The target was a response regulatory domain-containing protein from Burkholderiaceae.

Target sequence: MPRNPTTCQRWSAREVQLLHDVPRVLVVDDNENAAEALATWLSYEGVEARAATGCAAALRCVRNWVPDVVVLDIMMPERDGYETASALRRYLPTHSLGIVAFTSLDEDHVRETGRERHNFDGYCQKGTAPATLLALLRRLWRG

Starting minibinder: SAVRRRYARTFLRIARYFIRFLEEQDGEEARELLREARRLERRVLRAYESGRISAERLRALINEVMGLFMYVQGIAERNQ

Co-folded model of the target and the binder:
Amino acid sequence: MPRNPTTCQRWSAREVQLLHDVPRVLVVDDNENAAEALATWLSYEGVEARAATGCAAALRCVRNWVPDVVVLDIMMPERDGYETASALRRYLPTHSLGIVAFTSLDEDHVRETGRERHNFDGYCQKGTAPATLLALLRRLWRG
Amino acid sequence: SAVRRRYARTFLRIARYFIRFLEEQDGEEARELLREARRLERRVLRAYESGRISAERLRALINEVMGLFMYVQGIAERNQ
């Protein structure tokens, strides 16, 4: 039986420069099991991945471990994904990182509600196949 | 190998996590997803216990678990 269609799209033409030999991805989601599951799967696929449970955890992580790309949930308590993306852009070591919105929210909603489309380099709706998300990430860094 | 057993253990825990979530949901779709989740959990458990699964077969199995998890996650969050 086919699953419901979902979208996974590159929004930015800019290419993310890899800072590391192995791409580093930070997965940010307030659901600890969701963040860990995706980070573990990405690690199995050869990406150096870590999980953070919310904005504060993500900002702490990047002080000591600078990712190339962040996969970022939008609906999070206290500080949502829009605020987290803005904070990452203001922090010099992560100013240029790739940011992919990874959320159950519709693409049009994120496009309209987001501060600016250029904060996000891509969008992937939850429910998408894992390989489709990984393909999007690989297009961003061309590594 | 020890690495493949560790990945199998992790994805067994993930499968059991979303099984518990699905057991608390009502409706036909939740029941169908739960049957699929329980079938996957049994396959992952067998892989973990045997320690003899090929890298190719483990990858396919992990992808099935992850695909179902991401699908369930999408449904759960849209209902919020």
């Amino acid at each position: 039986m086919p699953r419901n269609p979902t979208t996974c799209q590159r929004w930015s033409a800019r290419e993310v420069q890899l800072l590391h030999d192995v791409p580093r991805v930070l997965v940010v989601d307030d659901n600890e099991n969701a963040a860990e599951a995706l980070a573990t799967w990405l690690s199995y696929e050869g990406v150096e991945a870590r999980a953070a449970t919310g904005c504060a955890a993500a900002l702490r992580c990047v002080r000591n471990w600078v990712p190339d790309v962040v996969v970022l949930d939008i609906m999070m308590p206290e500080r949502d994904g829009y605020e987290t993306a803005s904070a990452l852009r203001r922090y010099l070591p992560t100013h240029s990182l790739g940011i992919v919105a990874f959320t159950s929210l519709d693409e049009d909603h994120v496009r309209e509600t987001g501060r600016e489309r250029h904060n996000f380099d891509g969008y992937c709706q939850k429910g998408t196949a894992p390989a489709t998300l990984l393909a999007l990430l690989r297009r961003l860094w061309r590594g | 190998s020890a690495v493949r057993r560790r990945y199998a253990r992790t994805f067994l825990r993930i499968a059991r996590y979303f099984i518990r979530f699905l057991e608390e949901q009502d409706g036909e779709e939740a029941r169908e997803l739960l049957r699929e989740a329980r079938r996957l959990e049994r396959r992952v458990l067998r892989a973990y216990e045997s320690g003899r699964i090929s890298a190719e077969r483990l990858r396919a199995l992990i992808n099935e678990v992850m695909g179902l998890f991401m699908y369930v996650q999408g449904i759960a969050e849209r209902n919020q």

All structures and outcomes described here were computed, and none was measured.

## Variant 1: positions 7, 59, 63, 78

The starting binder, the first parent, received valine in place of Tyr7, asparagine in place of Arg59, and lysine in place of both Asn63 and Arg78. Predicted affinity fell sharply. A salt bridge to target Glu45 disappeared, as did hydrogen bonds to target Trp41 and the backbone of target Lys126. The smaller valine no longer reached target Thr40.

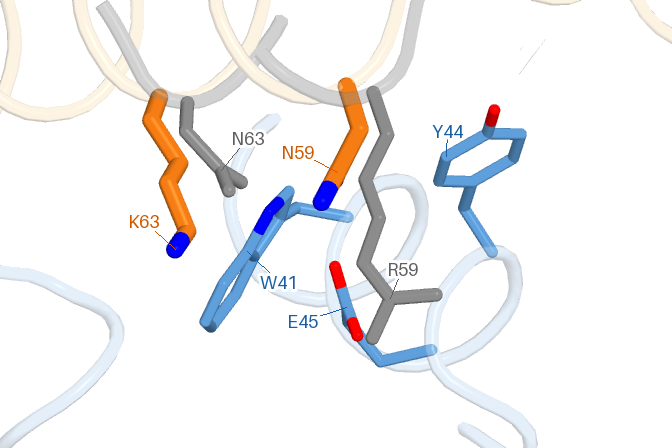
Asparagine in place of Arg59 and lysine in place of Asn63 (old side chains gray, new orange), with target Trp41, Tyr44 and Glu45 (blue). These views use one predicted model apiece and draw its polar contacts as dashes; a bond that most other predictions lack is treated as absent in the text.

## Variant 2: positions 13, 78

Methionine in place of Arg13 and glutamate in place of Arg78 were expected to hurt binding. Uncharged methionine could not keep the salt bridge to target Glu36, and glutamate lost the hydrogen bond to target Lys126's backbone.

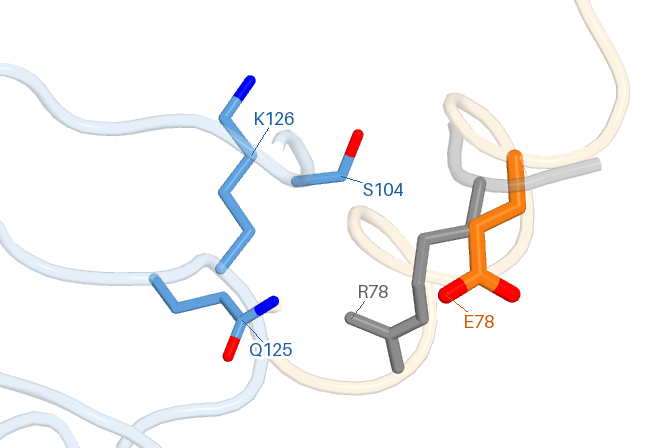
Glutamate in place of Arg78, with target Ser104, Gln125 and Lys126.

## Variant 3: positions 33, 36, 62, 68

With methionine in place of Leu33, tyrosine in place of binder Glu36, and alanine in place of both Ile62 and Leu68, predicted affinity fell steeply. Tyrosine gave up the salt bridge to target Arg3, and binder Ala62 lost isoleucine's contact with target Tyr44.

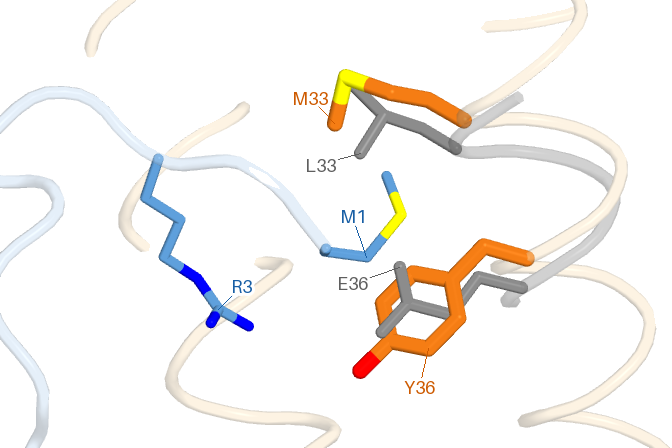
Tyrosine in place of binder Glu36 and methionine in place of Leu33, with target Met1 and Arg3.

## Variant 4: positions 59, 63, 66, 69

This variant carried histidine in place of Arg59, threonine in place of Asn63, leucine in place of Met66 and asparagine in place of Phe69. Predicted affinity rose, and it became the parent.

Histidine replaced the salt bridge to target Glu45 with a hydrogen bond and packing. Threonine, which has both a hydroxyl and a methyl group, kept the hydrogen bond to target Trp41 while settling against that ring and target Pro130. Leucine occupied methionine's hydrophobic site among target Ala37, Leu38, Trp41 and Pro130. Asparagine traded nonpolar contacts for a hydrogen bond to target Asn33. No mutation could be credited individually.

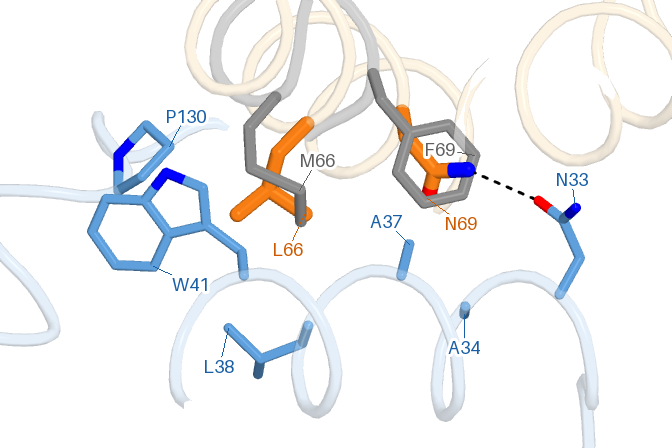
Leucine in place of Met66 and asparagine in place of Phe69, with target Asn33, Ala37, Leu38 and Trp41.

## Variant 5: positions 7, 59, 63, 69

Histidine in place of Tyr7 accompanied three reversions: arginine in place of His59, asparagine in place of Thr63 and phenylalanine in place of Asn69. Predicted affinity fell. Binder His7 added a hydrogen bond to target Tyr44, but position 63 lost its packing and position 69 its hydrogen bond to target Asn33.

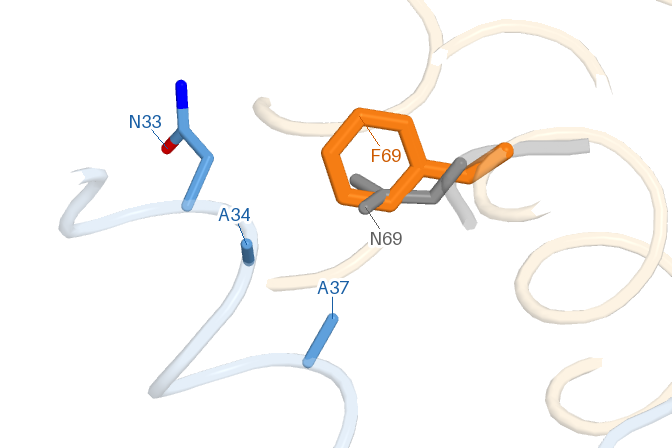
Phenylalanine in place of Asn69, with target Asn33, Ala34 and Ala37.

## Variant 6: positions 7, 18, 32, 59

Leucine in place of each of Tyr7, Phe18 and Glu32, with phenylalanine in place of His59, was expected to hurt. Phenylalanine lay against target Glu45 but could not hydrogen-bond to it. Binder position 32 lost a salt bridge to target Arg3, and position 7 lost contact with target Thr40.

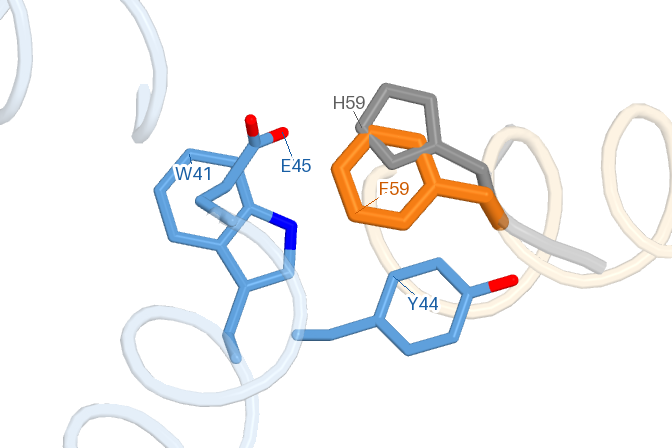
Phenylalanine in place of His59, with target Trp41, Tyr44 and Glu45.

## Variant 7: positions 14, 59, 66, 77

The binder took proline in place of Ile14, isoleucine in place of Leu66, and aspartate in place of both His59 and Glu77. Predicted affinity fell greatly. The modelled complex was too uncertain to assign contacts, though proline may have disrupted the first helix.

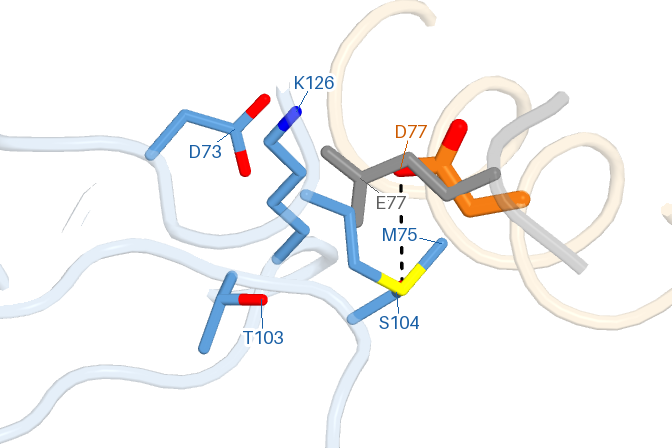
Aspartate in place of Glu77, with target Asp73, Met75, Ser104 and Lys126.

## Variant 8: positions 59, 69, 70, 74

Glycine in place of His59, arginine in place of Asn69, isoleucine in place of Met70 and threonine in place of Gly74 were expected to hurt badly. No reliable binding geometry emerged. The parent's Met70 had rested against target Phe102 and Pro130, a fit that branched isoleucine might not reproduce.

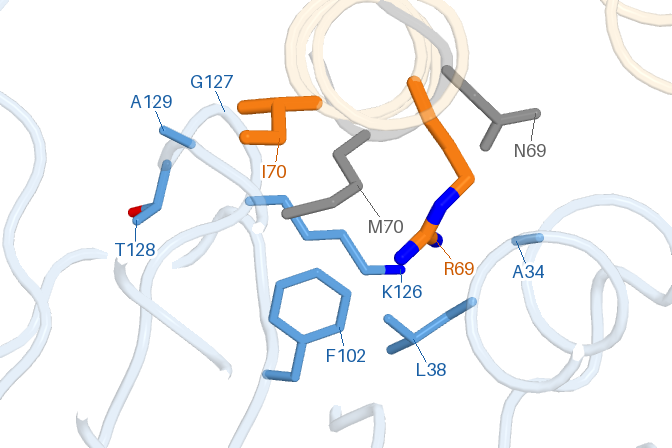
Isoleucine in place of Met70 and arginine in place of Asn69, overlaid on the parent's pose, with target Ala34, Phe102 and Gly127.

## Variant 9: positions 21, 49

With tryptophan in place of Phe21 and aspartate in place of Glu49, predicted affinity rose, making this the new parent. Neither position touched the target consistently, before or after. Elsewhere, binder His59 gained contact with target Trp41 while the first helix lost some packing. The contacts did not explain the improvement.

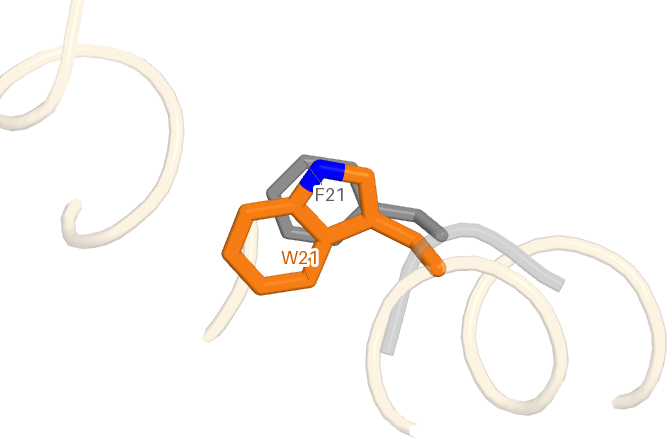
Tryptophan in place of Phe21, with no target residue near enough to draw.

## Variant 10: positions 7, 36, 68, 77

Next came tryptophan in place of Tyr7, glutamine in place of binder Glu36, tyrosine in place of Leu68 and serine in place of Glu77. Predicted affinity fell sharply. Tryptophan kept tyrosine's contacts, but glutamine lost the salt bridge to target Arg3. Short, neutral serine forfeited both the salt bridge to target Lys126 and hydrogen bonds to target Ser104.

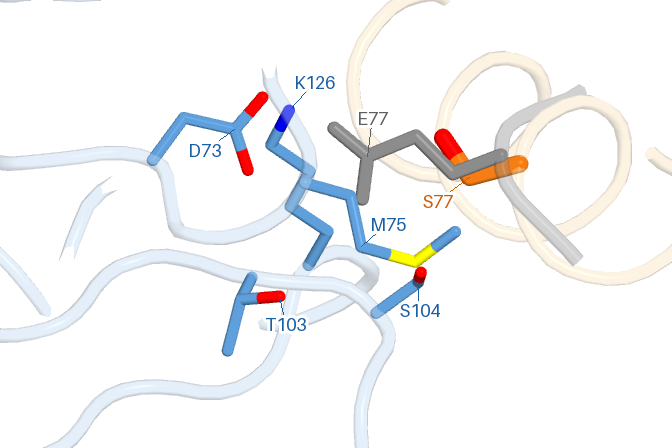
Serine in place of Glu77, with target Met75, Ser104 and Lys126.

## Variant 11: positions 13, 59, 66, 67

Lysine in place of Arg13, arginine in place of His59, methionine in place of Leu66 and alanine in place of Gly67 together lowered predicted affinity. Despite its positive charge, lysine did not maintain the salt bridge to target Glu36. That loss may have outweighed arginine's new salt bridge to target Glu45 and alanine's closer contact with target Pro130.

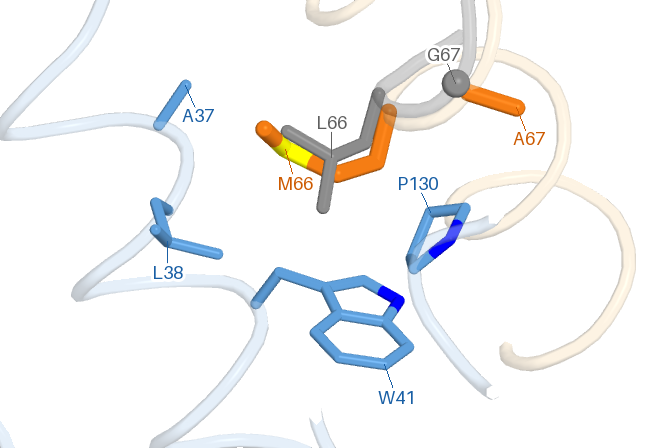
Methionine in place of Leu66 and alanine in place of Gly67, with target Ala37, Leu38, Trp41 and Pro130.

## Variant 12: positions 17, 62

Histidine in place of Tyr17 and valine in place of Ile62 left predicted affinity essentially unchanged, so the parent was retained. Histidine stayed against target Asn33 and added a hydrogen bond, while valine, like isoleucine, only grazed target Trp41. An extra hydrogen bond did not guarantee a gain.

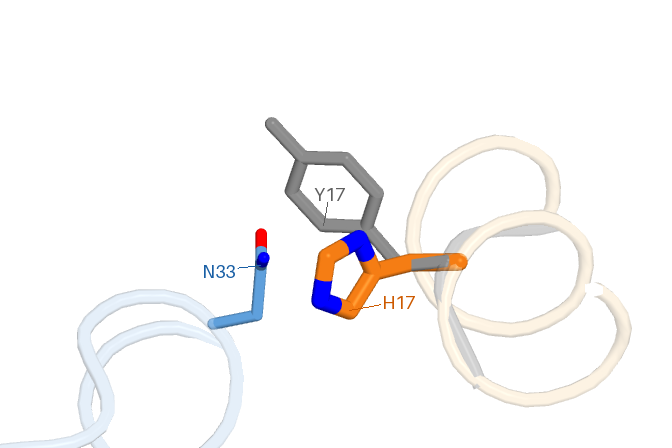
Histidine in place of Tyr17, with target Asn33.

## Variant 13: positions 13, 62, 66, 74

Glutamate in place of Arg13, valine in place of Ile62, glutamine in place of Leu66 and alanine in place of Gly74 were expected to hurt severely. Charge reversal removed the salt bridge to target Glu36. Glutamine lost contact with target Leu38 and brought a polar amide into a hydrophobic site, probably at a cost.

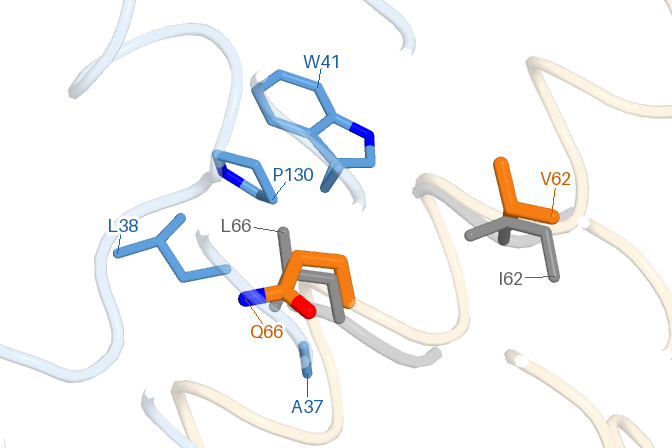
Glutamine in place of Leu66 and valine in place of Ile62, with target Ala37, Leu38, Trp41 and Pro130.

## Variant 14: positions 7, 67

With isoleucine in place of Tyr7 and glutamate in place of Gly67, predicted affinity fell steeply. Isoleucine preserved contact with target Thr40 and Tyr44. Glutamate pressed against target Ala129 and Pro130, while binder Thr63 lost contact with that proline, suggesting that bulk and charge suited this nonpolar spot poorly.

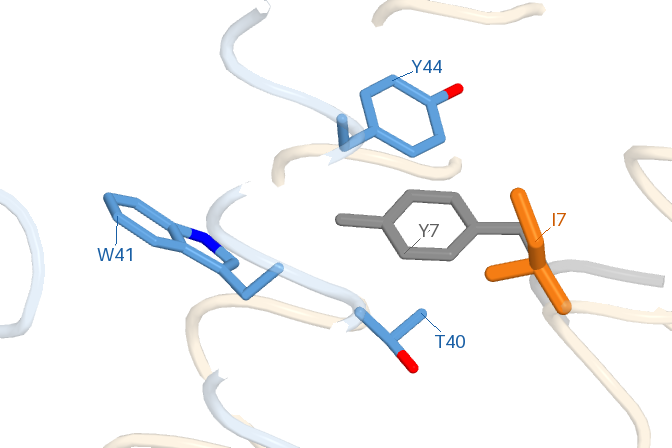
Isoleucine in place of Tyr7, with target Thr40, Trp41 and Tyr44.

## Variant 15: positions 44, 55

Alanine in place of binder Val44 and glutamate in place of Ala55 brought a large fall in predicted affinity. Neither original residue had a stable target contact, and glutamate merely brushed target Tyr44, leaving the result unexplained by the interface.

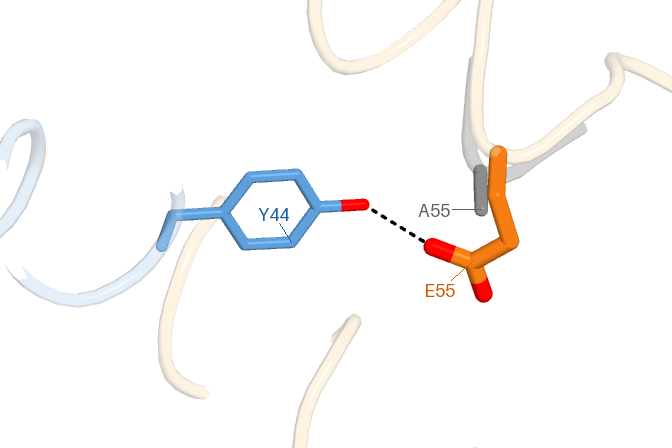
Glutamate in place of Ala55, with target Tyr44.

## Variant 16: positions 13, 17, 59, 77

The mutations were asparagine in place of Arg13, serine in place of Tyr17, valine in place of His59 and methionine in place of Glu77. Predicted affinity fell greatly, and the binder could not be placed reliably. Removing the polar partners of target Glu36, Glu45 and Lys126 together was a plausible cause.

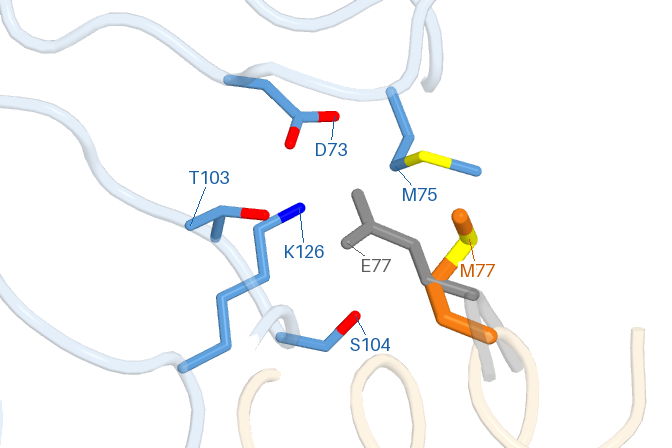
Methionine in place of Glu77, with target Met75, Ser104 and Lys126.

## What the predictions favored

Variant 9, which inherited variant 4's mutations, was best overall, with a confidently modelled interface and predicted affinity far above the starting binder's.

Final sequence: SAVRRRYARTFLRIARYFIRWLEEQDGEEARELLREARRLERRVLRAYDSGRISAERLHALITEVLGLNMYVQGIAERNQ

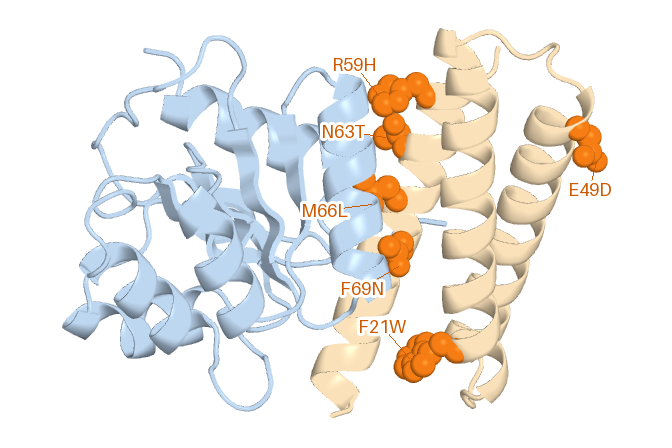
The final complex, with the target pale blue, the binder pale orange and side chains changed from the start as orange spheres.

The predictions favored a hydrophobic center on the binder's third helix: Leu66 against target Ala37, Leu38 and Trp41, and Met70 against target Phe102 and Pro130. Nearby, binder His59 and Thr63 combined packing with hydrogen bonds to target Glu45 and Trp41, respectively. On the first helix, Tyr7, Phe11 and Ile14 covered target Ala37, Thr40 and Tyr44.

Around this center, the favored charges were binder Arg13 for target Glu36, binder Glu36 for target Arg3, and binder Glu77 for target Lys126. Every variant replacing one of these, or binder Tyr7, fared worse, although always alongside other mutations. With that same caveat, the predictions argued against breaking these salt bridges, putting proline in the first helix, making position 66 polar, or placing a bulky charged side chain at position 67.